Substitutions in a nanobody designed against a Spo0A domain protein

The target was a sporulation initiation factor Spo0A C-terminal domain-containing protein from Eubacteriales, possibly a single domain of it: MMTNKIYGLLSSLGITANYAGFFYVADAVSMAFSDTGNLLLVTKRLYPQIAKRYNTSAKNVERNIRTIINVAWENNPQLLVDLAQNPLPCKPTPSEFIAILTISLLHSESA

The starting binder was a nanobody of 118 residues: QVQLQESGGGLVQAGGSLRLSCAASAALFRGNSMGWYRQAPGKERAAAAAAYADGGTDAADSVKGRFTISRDNAKNTVYLQMNSLKPEDTAVYYCAALSVSSSPRMYWGQGTQVTVSS

Backbone model:
Amino acid sequence: MMTNKIYGLLSSLGITANYAGFFYVADAVSMAFSDTGNLLLVTKRLYPQIAKRYNTSAKNVERNIRTIINVAWENNPQLLVDLAQNPLPCKPTPSEFIAILTISLLHSESA
Amino acid sequence: QVQLQESGGGLVQAGGSLRLSCAASAALFRGNSMGWYRQAPGKERAAAAAAYADGGTDAADSVKGRFTISRDNAKNTVYLQMNSLKPEDTAVYYCAALSVSSSPRMYWGQGTQVTVSS
Repeated sequence: MMTNKIYGLLSSLGITANYAGFFYVADAVSMAFSDTGNLLLVTKRLYPQIAKRYNTSAKNVERNIRTIINVAWENNPQLLVDLAQNPLPCKPTPSEFIAILTISLLHSESA
Repeated sequence: QVQLQESGGGLVQAGGSLRLSCAASAALFRGNSMGWYRQAPGKERAAAAAAYADGGTDAADSVKGRFTISRDNAKNTVYLQMNSLKPEDTAVYYCAALSVSSSPRMYWGQGTQVTVSS
């Protein structure tokens, strides 16, 4: 199940379900896995839909995703580098983070 | 090896227009969604516009109505028409392509500088 793979990946980064951003990122990755064009403009394609689902604002969705990125970067930055399969000179942006997770899952599914 | 090459950047006065071009390899262009991103000084790179594989387009709210993305499938080229330019549009503009072939990844161009003076 794709959801379980997403949750496992977040857990490996030190992210637990007590963060609101856990669910926002899981939804973002699931939607992007289904339609990868969603990765190109997350503020138009992902955040509004997630905001609607959780009865919040797109700005709040982004803020909580940034919190998740901070936790992941502090907890296991090497895993993010490995998943990206590229150098990461600094903390990824929300769209980059969602893309890294989505592309990593696409690789594992095509293997 | 260069798979995306931006051009058309430069210095322009506020209120002016520029058209950016992104030439892509046929393999990278065909069937893939493409986008334009920008990074202003001291800011993180952000999406400006996207042209999806299905033919749809979107623009970020900050540039909606002023920037238009388009594709020329015959030339494997994506354009960004930028009108009513403002000093806050000053940034390095990057072309990107999302490949969904057997080796999915995001490809980036080298960037082209756009400077909007008052």

The site lay mostly on target helices, where Leu39, Leu40, Ile103 and Leu106 offered hydrophobic surface and Lys44, Arg45 and Arg66 offered positive charge. Loops contributed Leu41, Gln85 and Asn86. The nanobody met this surface with its three CDR loops and part of its framework. Residues are numbered sequentially along each chain, not by an antibody convention.

All structures and binding outcomes here were computed, and none was measured in an assay. Each design made one substitution in the incumbent, the best binder up to that point, and was compared with it.

With P104E, in CDR3, predicted affinity fell sharply. The binder's Pro104 had packed against target Leu106 and formed a backbone hydrogen bond to target His107. The glutamate variant yielded no reliable model of the complex, so its contacts could not be read, but a flexible, charged side chain was probably a poor substitute for a rigid ring beside a leucine.

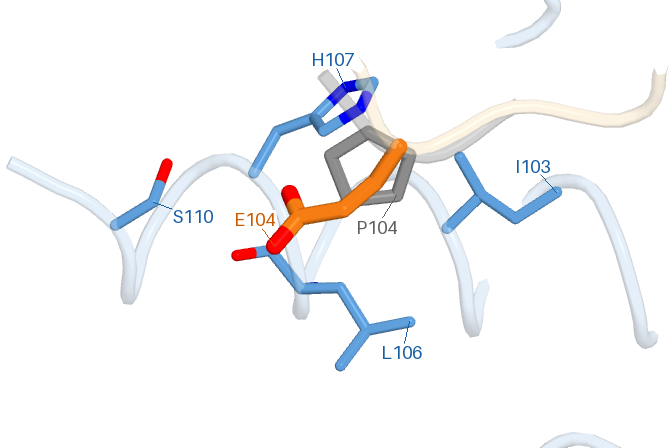
P104E near target Ile103, Leu106, His107 and Ser110, with the old side chain in gray, the new one in orange and target residues in blue. Each close-up shows one of several predicted models, with close polar atoms joined by dashes; the discussion ignores those that don't recur across predictions.

V100T, also in CDR3, raised predicted affinity greatly and became the incumbent. Threonine has nearly the shape of valine, with a hydroxyl in place of one methyl, and it rested on target Thr36 just as valine had. The gains came nearby: binder Leu98 now touched target Leu40, binder Arg105 packed against target Gln85, and the backbone of binder Met106 hydrogen-bonded to target Asn86. The substitution may have helped the whole loop settle onto the target.

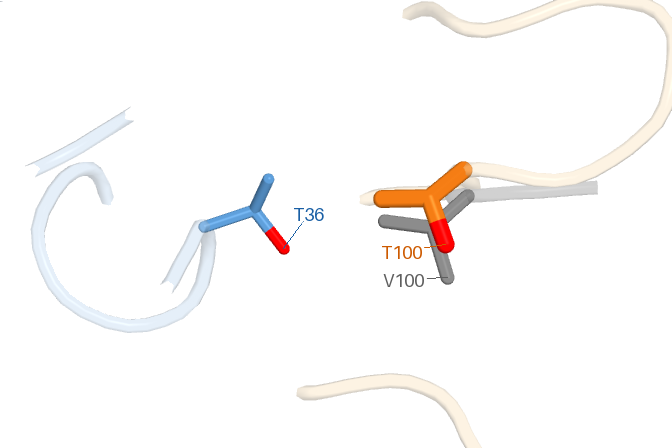
V100T beside target Thr36.

P104A brought a large fall in predicted affinity. In the incumbent, the proline lay against both Leu106 and His107 of the target. Alanine kept the backbone hydrogen bond to His107 but gave up the packing, and binder Leu98 lost touch with target Leu40. The hydrogen bond alone was apparently not enough.

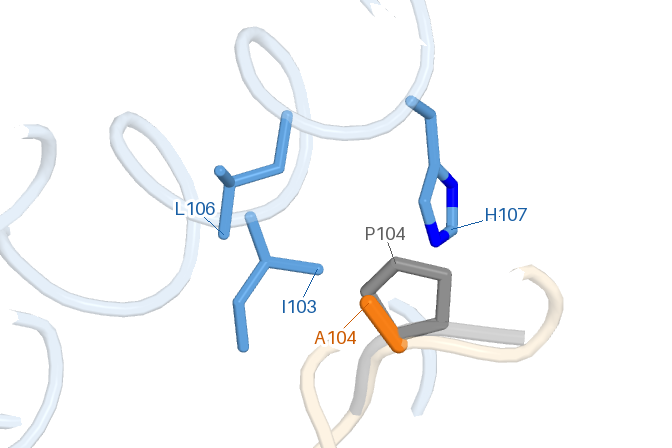
P104A with target Ile103, Leu106 and His107.

Predicted affinity also dropped steeply with P104N, for which no binding mode could be assigned with confidence. Asparagine is compact and uncharged, but it is polar and lacks the ring that had lain on target Leu106 and His107. Charge was therefore unlikely to be the whole explanation for the glutamate result.

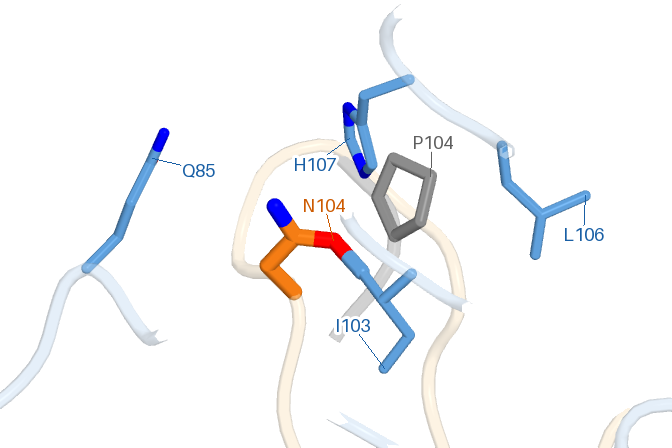
P104N with target Gln85, Ile103, Leu106 and His107.

A50V, in CDR2, lowered predicted affinity. The binder's alanine had packed on target Leu40, and valine reached Leu41 as well. The added hydrophobic contact does not explain the decline, although a branched side chain may have crowded a place that alanine already filled adequately.

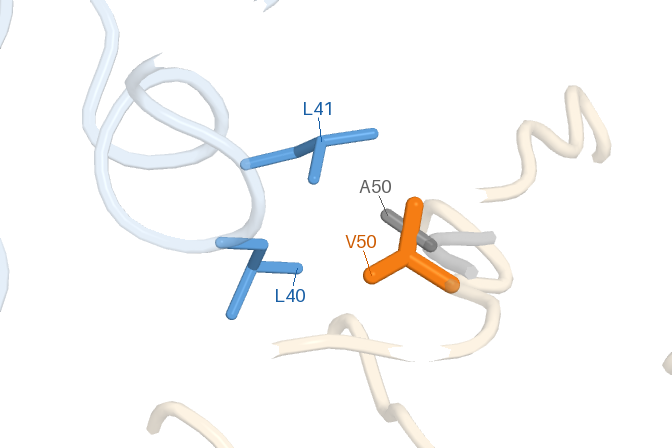
A50V beside target Leu40 and Leu41.

When S33L was made in CDR1, predicted affinity fell a long way. The binder's small Ser33 had sat against target Leu40, and with leucine there the complex could not be modelled reliably. Pairing one leucine with another is chemically reasonable, but only if there is room, and here there may have been too little.

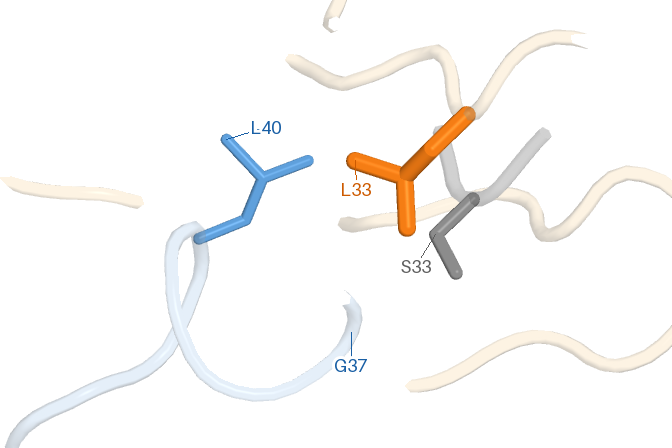
S33L near target Gly37 and Leu40.

P104Y caused a large drop in predicted affinity. Tyrosine preserved the proline's contacts with target Leu106 and His107, including the backbone hydrogen bond, and extended to target Thr36. However, binder Thr100 came away from Thr36, and binder Arg105 lost its packing on target Gln85 and its hydrogen bond to Asn86. The bulky ring seemed to make its contacts at the expense of its neighbors in the loop.

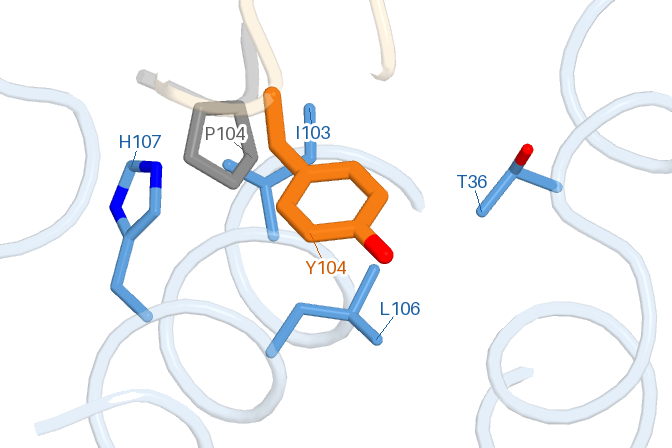
P104Y with target Thr36, Ile103, Leu106 and His107.

Predicted affinity fell with R105Q in CDR3. The binder's arginine had packed on target Gln85 and hydrogen-bonded to that residue's backbone and to Asn86. Glutamine retained only the packing. Although it can donate hydrogen bonds, it probably lacked the reach and geometry of arginine for this polar target loop.

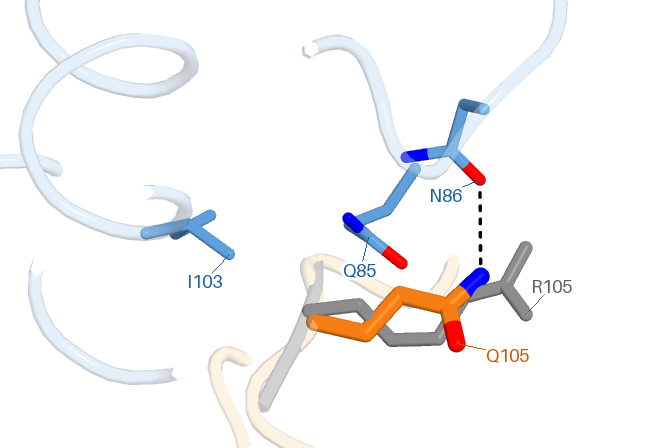
R105Q with target Gln85, Asn86 and Ile103.

S99V, in CDR3, raised predicted affinity and was carried forward alongside V100T. Neither serine nor valine made a lasting contact with the target, and the only change elsewhere was that binder Asp58 stopped packing on target Lys44. The contacts thus do not account for the rise. A beta-branched residue might have steadied the loop from within.

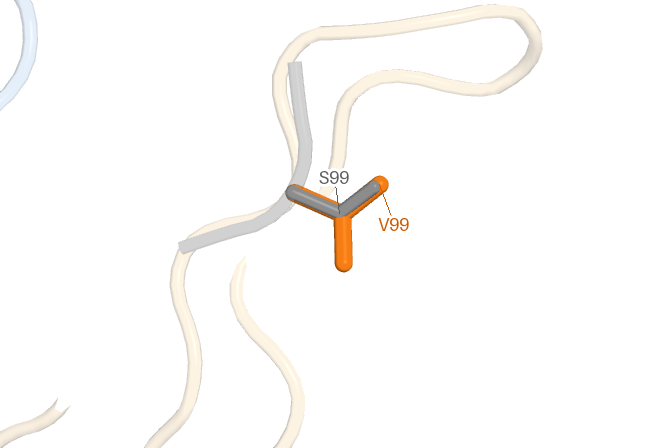
S99V, with no target residue close enough to be drawn.

P104A was then made in this new incumbent, and predicted affinity fell, though by less than before. Alanine kept the backbone hydrogen bond to target His107 and this time touched target Leu106, but it lost the proline's packing on His107. A salt bridge between binder Arg45 and target Glu96, also present in the starting design, reappeared without making up the difference. The cost of a substitution could evidently depend on the sequence around it.

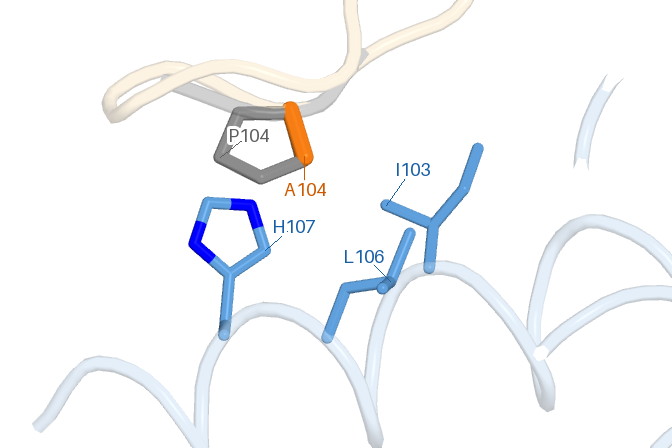
P104A in the Val99 background, with target Ile103, Leu106 and His107.

Y52N, in CDR2, sent predicted affinity sharply down and left the binder without a dependable placement on the target. The binder's Tyr52 had lain against target Gly37 and Arg45 and hydrogen-bonded to the arginine. Asparagine can form hydrogen bonds too, but it is much shorter and offers no broad ring to cover that surface.

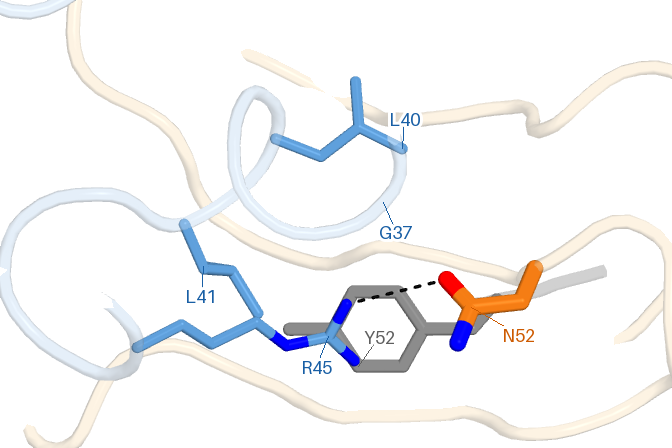
Y52N with target Gly37, Leu40, Leu41 and Arg45.

With Y52F, predicted affinity rose, and this design became the incumbent. Phenylalanine kept the packing on target Gly37 and Arg45 while giving up the hydrogen bond. Taken with the asparagine result, this suggested that the ring mattered and the hydroxyl was dispensable.

The surrounding contacts shifted too. Binder Tyr37 moved its hydrogen bond from the backbone of target Leu40 to that of Leu39, binder Ala50 reached target Leu41, and binder Asp58 gained a salt bridge to target Lys44. Binder Ser33 and Leu98 drew away from target Leu40. The benefit may have come from this reseating.

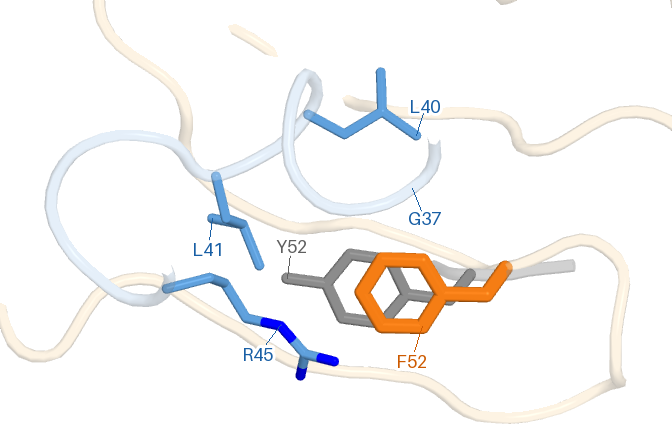
Y52F with target Gly37, Leu40, Leu41 and Arg45.

R105L lowered predicted affinity greatly. Leucine packed on target Ala99 and Ile103, abandoning the arginine's contact with Gln85 and its hydrogen bond to Asn86. Binder Tyr37 also lost its hydrogen bond to target Leu39. As with glutamine, the result pointed to the value of polar bonds to the target loop, which new hydrophobic contacts did not replace.

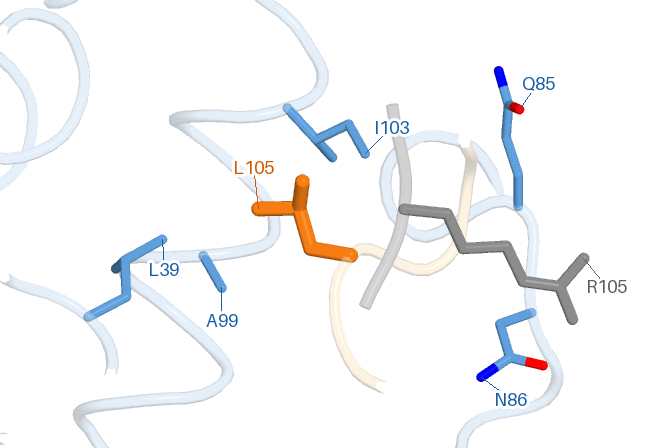
R105L with target Leu39, Gln85, Asn86, Ala99 and Ile103.

A steep fall in predicted affinity followed G35D in CDR1, and no trustworthy model of the complex emerged. The binder's glycine had only grazed target Leu40. Aspartate would probably have pushed a carboxylate into a confined, hydrophobic space, or disturbed the nanobody itself. A residue that makes little contact is not necessarily free to change.

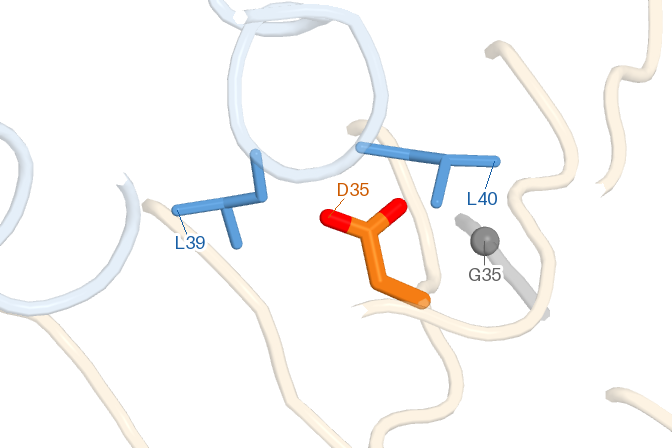
G35D near target Leu39 and Leu40.

D58A, in CDR2, reduced predicted affinity. The binder's aspartate had packed on target Leu41 and Lys44 and formed salt bridges with target Lys44 and Arg45, whereas alanine merely brushed Leu41. Binder Ser33 and Phe52 gained contact with target Leu40, but binder Tyr37 lost its bond to target Leu39 and binder Asp61 its packing on Lys44. Removing a negative charge from beside the basic pair was the likeliest cause.

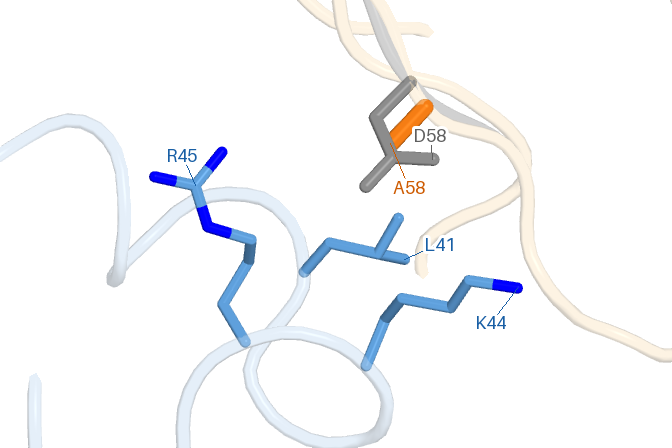
D58A with target Leu41, Lys44 and Arg45.

Predicted affinity fell markedly with M106E in CDR3. Glutamate kept the backbone hydrogen bond to target Asn86 but lost the methionine's packing on target Leu40. Binder Leu98 regained contact with Leu40, binder Tyr37 switched its hydrogen bond back to that residue, and binder Asp61 stopped packing on target Lys44. Exchanging a hydrophobic side chain for a charged one presumably left Leu40 poorly covered, with a carboxylate that was costly to bury.

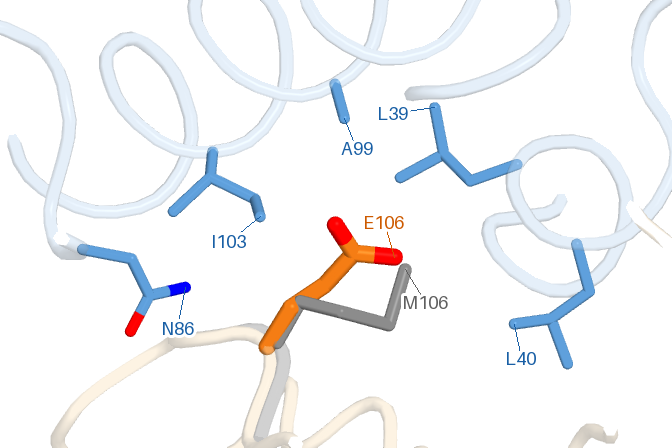
M106E with target Leu39, Leu40, Asn86, Ala99 and Ile103.

D58Y produced a large fall in predicted affinity, with no convincing arrangement of the two proteins. Like alanine, tyrosine removed the charge that had paired with target Lys44 and Arg45. It also added bulk where the aspartate already lay against target Leu41 and Lys44, which may explain why it fared worse than alanine.

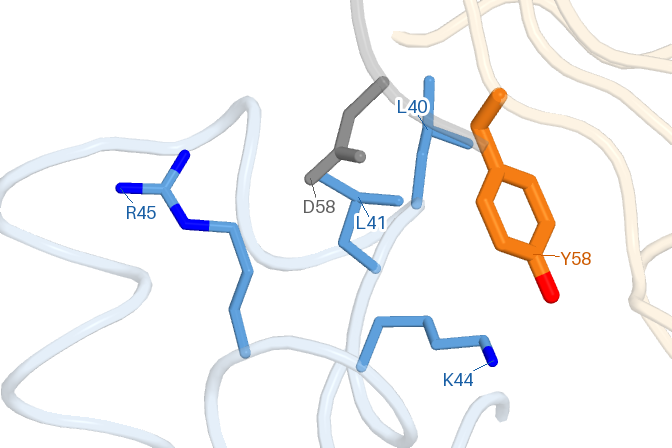
D58Y with target Leu40, Leu41, Lys44 and Arg45.

The best design overall was Y52F/S99V/V100T. Its predicted affinity was far above that of the starting nanobody, and its interface was modelled with confidence.

Its sequence was: QVQLQESGGGLVQAGGSLRLSCAASAALFRGNSMGWYRQAPGKERAAAAAAFADGGTDAADSVKGRFTISRDNAKNTVYLQMNSLKPEDTAVYYCAALVTSSSPRMYWGQGTQVTVSS

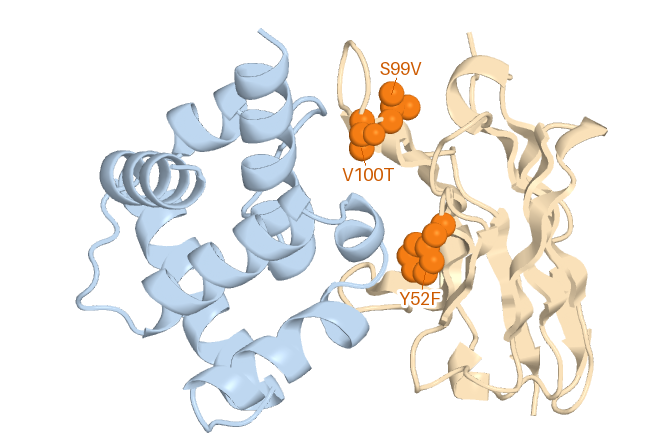
The final complex, with the target in pale blue, the binder in pale orange and the side chains that differ from the start as orange spheres.

Across these designs, the predictions favored a close, uncrowded fit around target Leu40 and Leu41. Binder Met106 supplied hydrophobic packing, while Ser33, Gly35 and Ala50 fared better than the larger residues tried in their places. Position 52 called for an aromatic ring against target Gly37 and Arg45, preferably phenylalanine, and position 58 for a small acidic side chain facing target Lys44 and Arg45. The binder's framework added salt bridges from Glu44 to target Arg66 and from Asp61 to target Lys44, and a hydrogen bond from Tyr37 to target Leu39, though none of these binder residues was varied.

In CDR3, the predictions favored threonine at 100 against target Thr36, proline at 104 against target Leu106 and His107, and arginine at 105 reaching target Gln85 and Asn86. Valine was preferred to serine at 99 without steady contact of its own. The changes to avoid were added bulk or negative charge beside target Leu40, loss of the ring at binder position 52 or the acid at 58, and replacement of binder Pro104 or Arg105, even by a residue that made new contacts.